Designing a minibinder against SpoVG

A methionine near the end of the target's last helix lay in a cradle of hydrophobic binder side chains. The target was the septation protein SpoVG from Heliobacteriaceae, possibly a single domain of it, and the binder was a 66-residue miniprotein. All structures and binding effects described here were predicted by computation, and none was measured.

Target sequence: MTEVRFNQVNLHGAVKALVSVTIDDSFAVHEIKVIEGKNGLFIAMPSQVLPDGTYQDIVHPLTQETRDYISNILLEAFNSMVEEMNTMKRT

Starting binder: SILNLNYTFPASYIRRFAYLMHIERGERVPDEAVREVERLLKTPKFRRFAAQFREMMNKLFAAENQ

Backbone model:
């Protein structure tokens, strides 16, 4: 079973959310980010900055299928939050 | 504003809740998704999930209007 927790939400920044994912009630991945880029939202895995200033993921899915699954869940959840917020503002 | 949250949701329920939100807004979704959401709404577990998600949204809305 996969569970999602939104640790922080910031609708006004480029980093929109910090998220944790629990896999099979046995393994947790923290510091997943929902980021607004030029071409829309995307998911960034936890990463570290290297001495040369580049980023390296410290946790990542091994298959594209798993990466898409995690990304779709998180983006659907975040987009649902935004859509509900917009509805609440109009009503 | 930055809001700290303490809500944990099953991944399988999040997609179904997205369909529920579309249905409630009168937007078209696949017929099989409608049937599945209707079935889930009969279960206490999914109803509790939906209530917790909406509680989270109410907190986020309040923080944005403070």
């Amino acid at each position: 079973m996969t569970e999602v927790r939104f640790n922080q939400v910031n609708l006004h920044g480029a980093v929109k959310a910090l998220v944790s994912v629990t896999i099979d009630d046995s393994f947790a991945v923290h510091e997943i980010k929902v980021i607004e880029g030029k071409n829309g939202l995307f998911i960034a895995m936890p990463s570290q900055v290297l001495p040369d200033g580049t980023y390296q993921d410290i946790v990542h899915p091994l298959t594209q299928e798993t990466r898409d699954y995690i990304s779709n869940i998180l983006l659907e959840a975040f987009n649902s939050m935004v859509e509900e917020m917009n509805t609440m503002k109009r009503t | 504003s930055i809001l700290n949250l303490n809500y944990t949701f099953p991944a399988s329920y999040i997609r179904r809740f997205a369909y529920l939100m579309h249905i409630e807004r009168g937007e078209r979704v696949p017929d099989e998704a409608v049937r599945e959401v209707e079935r889930l709404l009969k279960t206490p577990k999914f109803r509790r999930f939906a209530a917790q998600f909406r509680e989270m949204m109410n907190k986020l809305f309040a923080a944005e209007n403070q």

That methionine, M85, formed a greasy stripe with M81 and M88, covered by the binder's third helix. The binder's first helix lay alongside, while its N-terminal loop and strand paired with the target's backbone between T2 and V9. Each step edited the best binder so far, the incumbent.

Step 1 combined A11->L and E64->V. Binder A11 had made a backbone hydrogen bond to target T2 and nestled against T2 and I73, while E64 had touched target L11 and M85 and hydrogen-bonded to H12. The variant was predicted to bind far more weakly. It had no reliable pose. Crowding at position 11 or the loss of the polar contact could have been responsible.

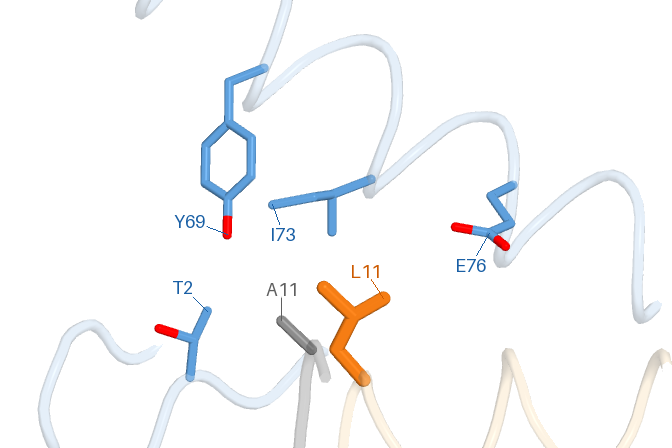
A11->L beside target T2, Y69, I73 and E76, with the old side chain gray, the new one orange and target residues blue. In every panel, a dashed line is a polar contact in that particular model; the text follows the consensus of the predictions, so the two can differ.

Step 2 tried M57->L and E64->K. Binder M57 had rested on target M81, E84 and M85, and E64 had bonded to target H12. The prediction was about level, and the incumbent stayed. Leucine lost target M85, while lysine traded H12 for a hydrogen bond to target N86 and approached the like-charged K89. Gains and losses may have cancelled.

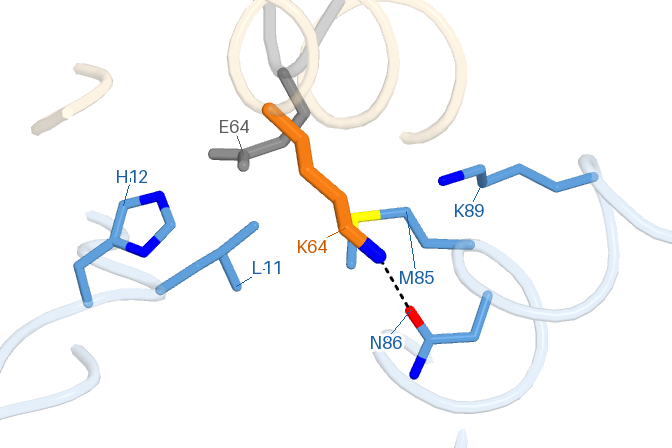
E64->K among target L11, H12, M85, N86 and K89.

In step 3, A18->V enlarged a first-helix residue that had only grazed target S80. Predicted binding hardly moved, and the edit was dropped. Valine reached target E76, apparently to little profit.

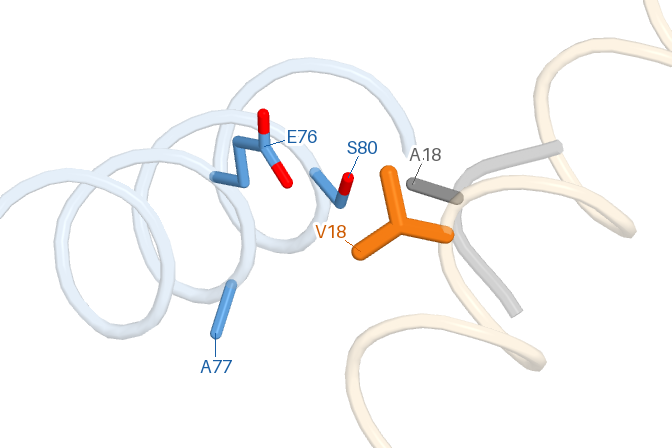
A18->V near target E76, A77 and S80.

Step 4 paired L5->M with N58->V. Binder L5 had lain against target F6 and V9, with its backbone bonded to N7, whereas N58 had merely brushed target M88. The pair came out behind in the prediction and could not be placed with confidence. The better-connected leucine was the likelier loss, though neither edit was tested alone.

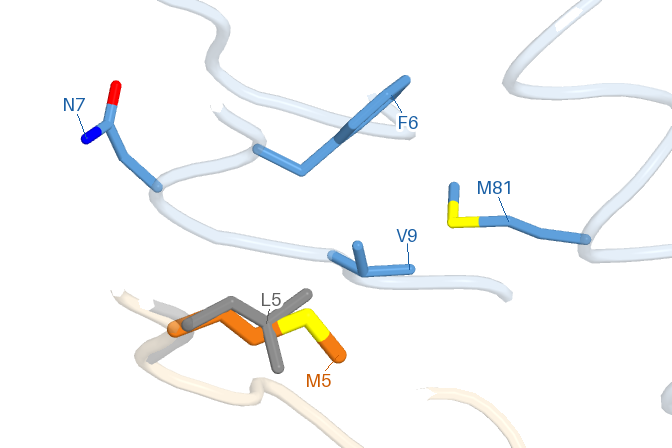
L5->M with target F6, N7, V9 and M81.

Step 5, N4->H, replaced a loop residue that had hydrogen-bonded to target Q8. It made no real difference to the prediction and was not kept. Histidine leaned against Q8 instead, perhaps a fair exchange for the bond.

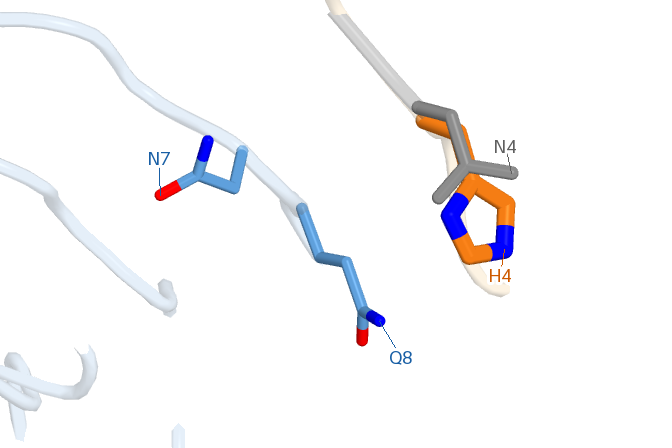
N4->H beside target N7 and Q8.

Step 6 introduced I2->Q and T8->E, where isoleucine had touched target Q8 and N10 and threonine had touched target E3. This design was predicted to bind more weakly, and its docking was uncertain. A glutamate beside E3 may have been repelled, but lost isoleucine packing could also have mattered.

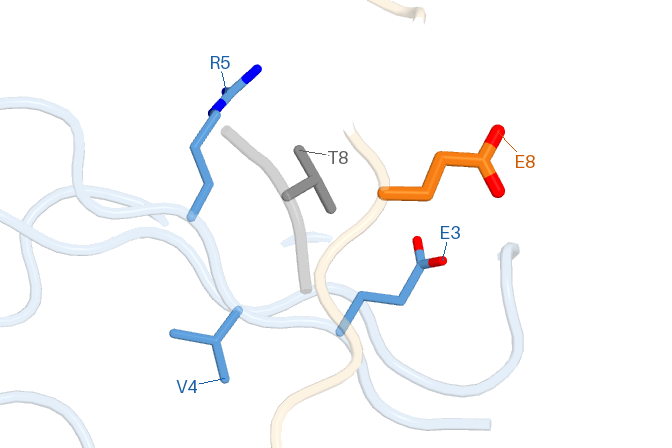
T8->E laid onto the earlier design's pose, with target E3, V4 and R5.

Step 7 made the single edit L5->W, at the leucine lying on target F6 and V9. Tryptophan came out behind in the prediction. No trustworthy pose emerged, but the result suggested a space fitted to leucine, where a bulky ring could disturb the neighbouring backbone pairing.

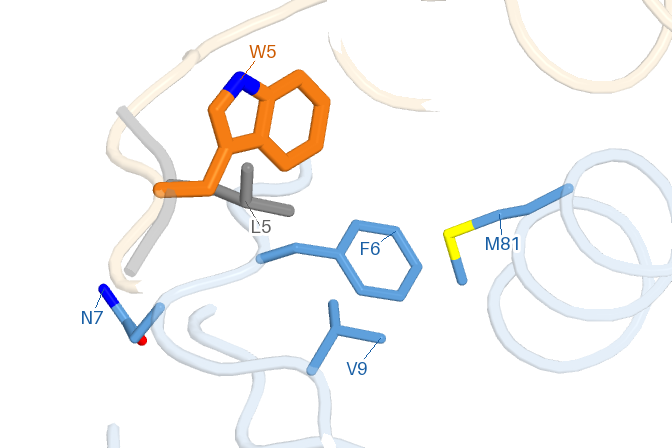
L5->W with target F6, N7, V9 and M81.

In step 8, R25->N replaced an arginine that had formed a salt bridge with target E83. The prediction was essentially unchanged, so arginine stayed. Asparagine only skimmed target T87, which implied that the bridge had been worth little, as is common where water competes for the charges.

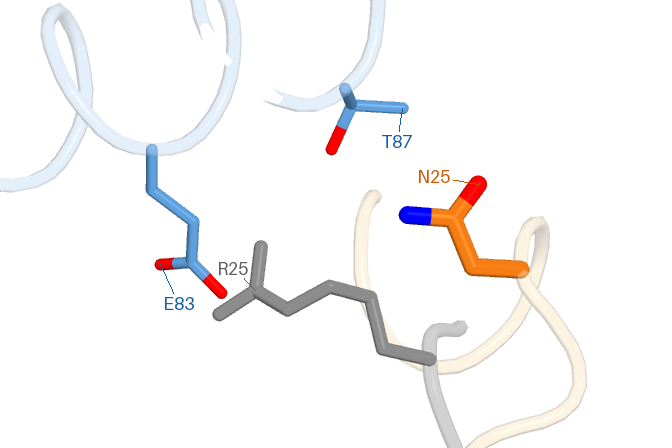
R25->N near target E83 and T87.

Step 9 applied I2->Y and L5->N to the loop residues that had covered target Q8 and N10, and F6 and V9, respectively. The variant was predicted to bind more weakly. Its contacts could not be established, though polar asparagine seemed a poor substitute on a hydrophobic patch.

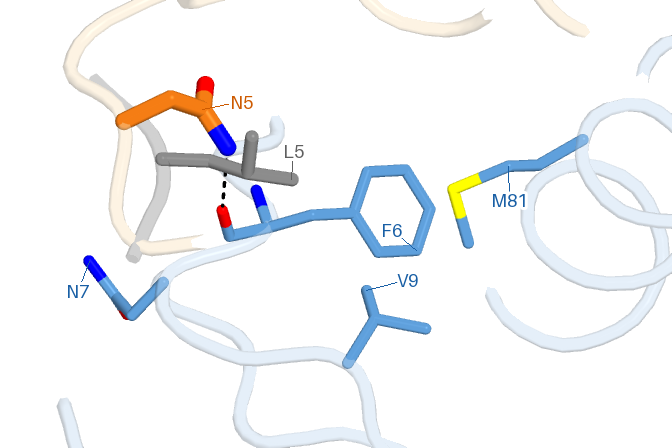
L5->N with target F6, N7, V9 and M81.

Step 10 joined L5->T to M56->N, changing both the leucine on target F6 and V9 and a methionine on target M81. It came out far behind in the prediction, with no dependable pose. Shortening two hydrophobic side chains and making them polar probably weakened packing on strand and helix together.

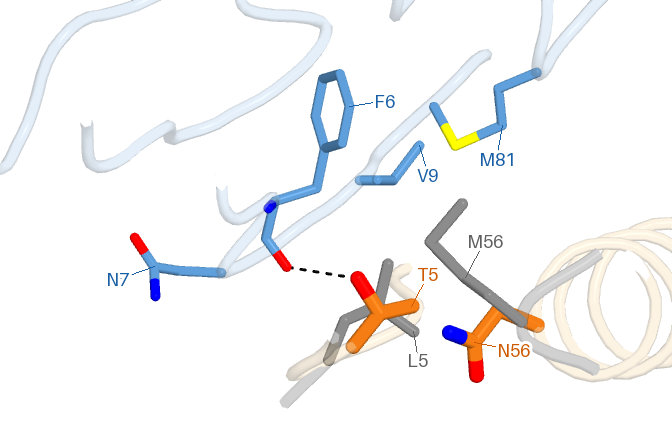
L5->T and M56->N with target F6, N7, V9 and M81.

Step 11 was N6->R, at a loop position that had made only glancing contact with target R5. The design was predicted to bind more weakly and found no convincing pose. A long, charged side chain may have suited this stretch poorly, especially beside another arginine.

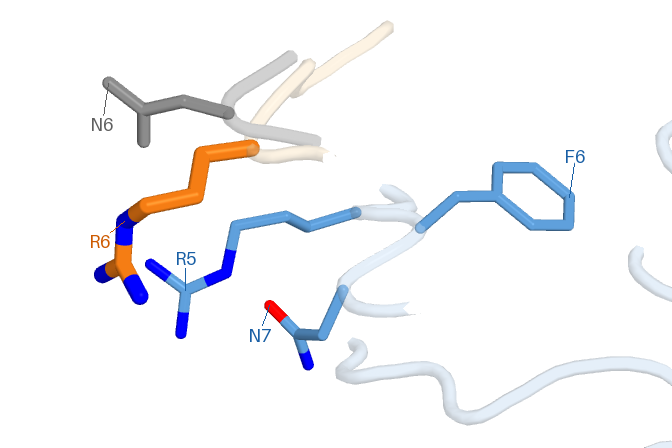
N6->R beside target R5, F6 and N7.

Step 12 brought together I2->Y and M21->D. The isoleucine had met target Q8 and N10, and the methionine target S80 and E84. In the prediction, the pair came out far behind. No pose was secure, but aspartate near E84 would plausibly replace packing with repulsion. The tyrosine's share remained unknown.

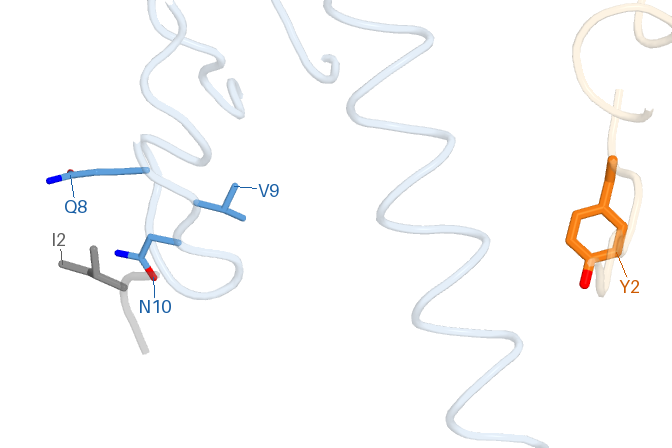
I2->Y laid onto the earlier design's pose, with target Q8, V9 and N10.

In step 13, P10->T changed a residue that had lightly touched target T2 and E3. Threonine came out behind in the prediction, and the binder's placement became uncertain. Such faint contacts did not explain the loss. Proline may instead have fixed the backbone where the binder's strand turned into its first helix.

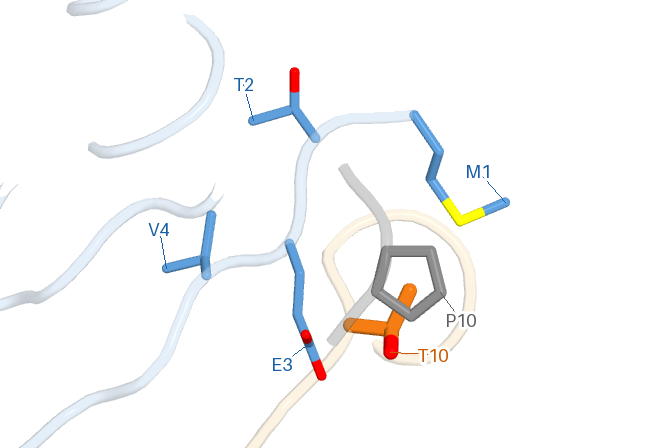
P10->T near target M1, T2, E3 and V4.

Step 14 made H22->R, at a first-helix histidine just within reach of target E83. The variant was predicted to bind more tightly and became the incumbent. The arginine itself held no stable contact. Elsewhere, binder I14, F53 and M57 picked up target E76, S80 and M88, respectively, and binder R25 lost its bridge to E83. The contacts gave no clear cause, although extra positive charge may have suited this acidic helix.

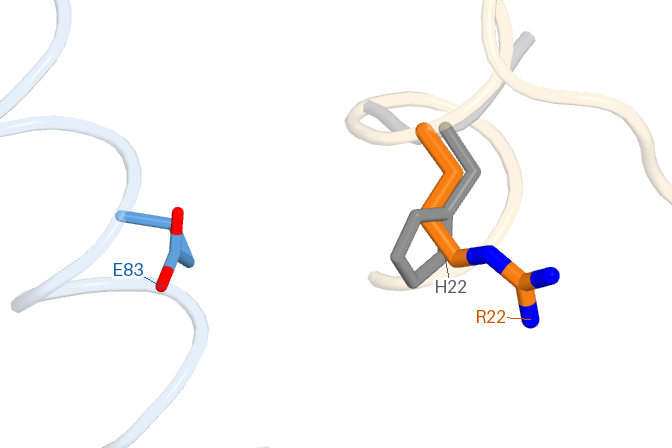
H22->R with target E83.

Step 15 added F49->Y and L60->I to that design. Binder F49 had lacked any lasting target contact, while L60 had sat against target V9, L11 and M85. The pair came out ahead in the prediction, and both edits were carried forward. Tyrosine just reached target E3, and isoleucine lay on target M81 and M85. Binder Y7 gained a backbone hydrogen bond to target F6, T8 met target R5, and R25 bridged to target E84, though binder I14 and F53 lost some packing. Fuller strand pairing may have helped, but neither edit could be credited alone.

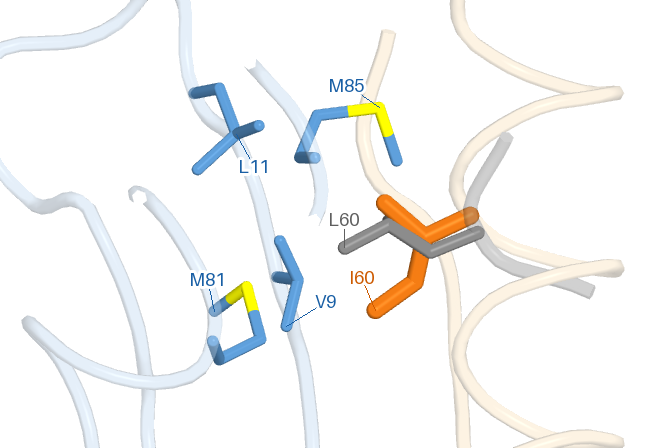
L60->I among target V9, L11, M81 and M85.

Step 16 tried L5->E and N6->E. The leucine had still covered target F6 and V9, and the asparagine had grazed target R5 and F6. This variant was predicted to bind far more weakly than the incumbent. Neither glutamate kept a stable contact, and the binder lost its backbone bonds to target F6, N7 and V9 and its hydrogen bond to Q8. Adjacent charges at a hydrophobic patch had apparently peeled the loop away.

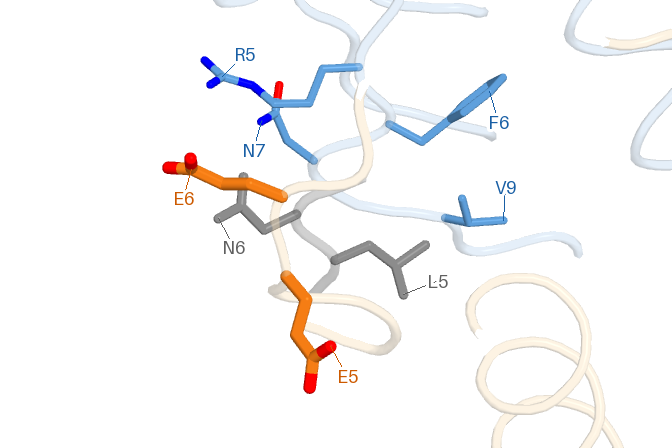
L5->E and N6->E with target R5, F6, N7 and V9.

Step 17 combined the reversal I60->L with F61->V. Isoleucine had touched target M81 and M85, and phenylalanine target M85, M88 and K89. The prediction was roughly a tie, leaving the incumbent in place. Leucine regained target V9 and valine held both methionines, while binder Y7 lost its backbone bond. The flexible methionine stripe seemed able to accommodate different hydrophobic shapes.

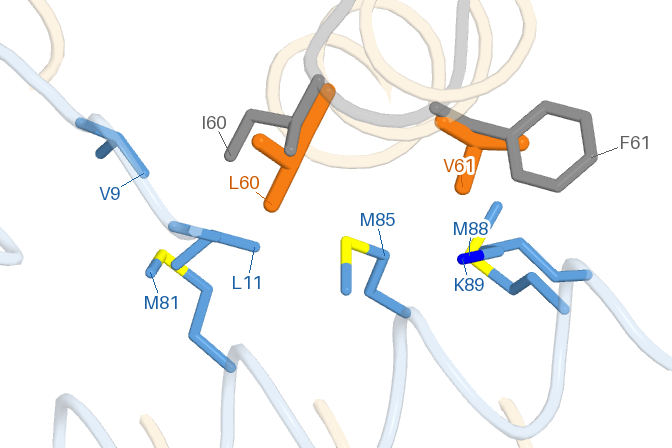
I60->L and F61->V with target V9, L11, M81, M85, M88 and K89.

Step 18 coupled F61->V, again replacing the ring on target M85, M88 and K89, with T43->S in a loop position without steady target contact. Predicted binding stayed about the same, and neither edit was kept. Serine found no partner, and valine again retained M85 and M88, suggesting that an aromatic ring was dispensable here.

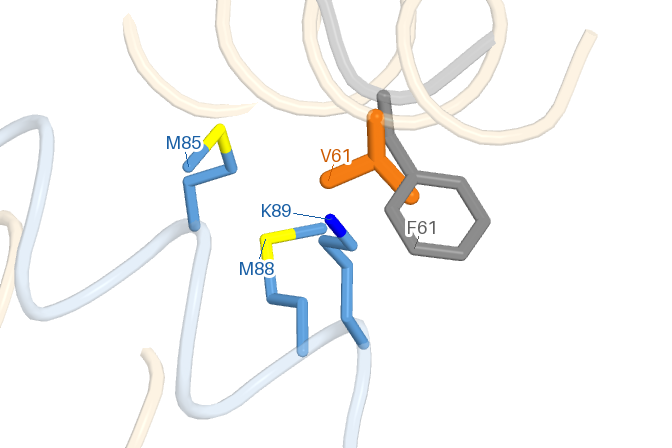
F61->V against target M85, M88 and K89.

Step 19 made N6->G and A18->V. Both old residues had made only slight contact, asparagine with target R5 and F6, and alanine with target S80 and E84. The design was predicted to bind more tightly and took over as incumbent. Glycine formed a backbone hydrogen bond with target F6, valine settled on target S80, and binder R15 gained a hydrogen bond to that serine. Glycine's freedom may have let the loop pair more closely. Valine alone had been neutral in step 3, but in a different background, so the credit could not be divided.

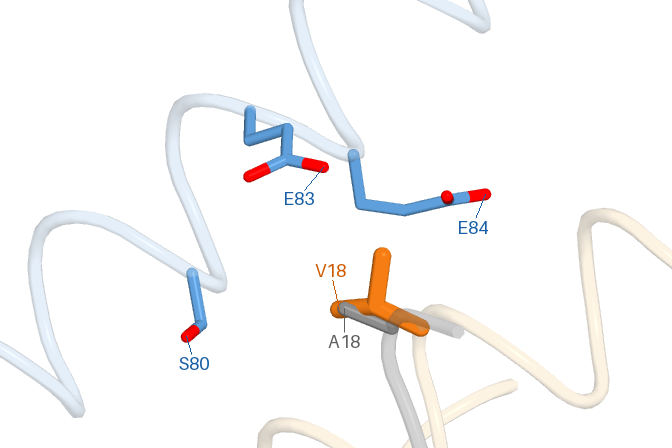
A18->V beside target S80, E83 and E84.

That design was the best overall. It carried N6->G, A18->V, H22->R, F49->Y and L60->I, had a confidently modelled interface, and was predicted to bind far more tightly than the start.

Final binder: SILNLGYTFPASYIRRFVYLMRIERGERVPDEAVREVERLLKTPKFRRYAAQFREMMNKIFAAENQ

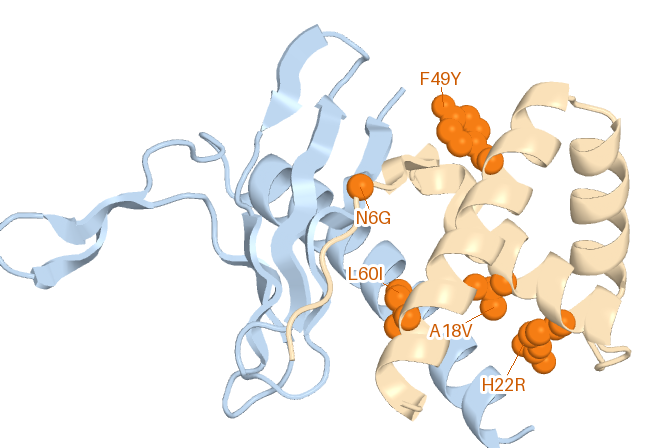
The whole final complex, with the target pale blue, the binder pale orange and side chains that differ from the start as orange spheres.

Along the target's strand, the predictions favored extended backbone pairing, with binder L3, L5, G6, Y7, F9 and A11 bonding to the stretch from target T2 to V9. They favored leucine at binder position 5, against target F6 and V9. Every variant replacing it fell behind, although only tryptophan was tested alone. Proline was preferred to threonine at position 10, and the best design had glycine at 6 and a small alanine at 11.

On the target's helix, the predictions favored hydrophobic side chains at binder positions 57, 60 and 61, covering target M81, M85 and M88 with some latitude in shape. Binder I14, V18 and M21 supplied further packing. Arginines suited the acidic flank: in the final model, binder R15 bridged to target E76 and E83, R22 to E83, and R25 to E84. The choices to avoid, judged mostly from paired edits, were bulky or polar residues at binder position 5, charge at 6, acids at 8 and 21 beside target glutamates, and a short polar side chain at 56.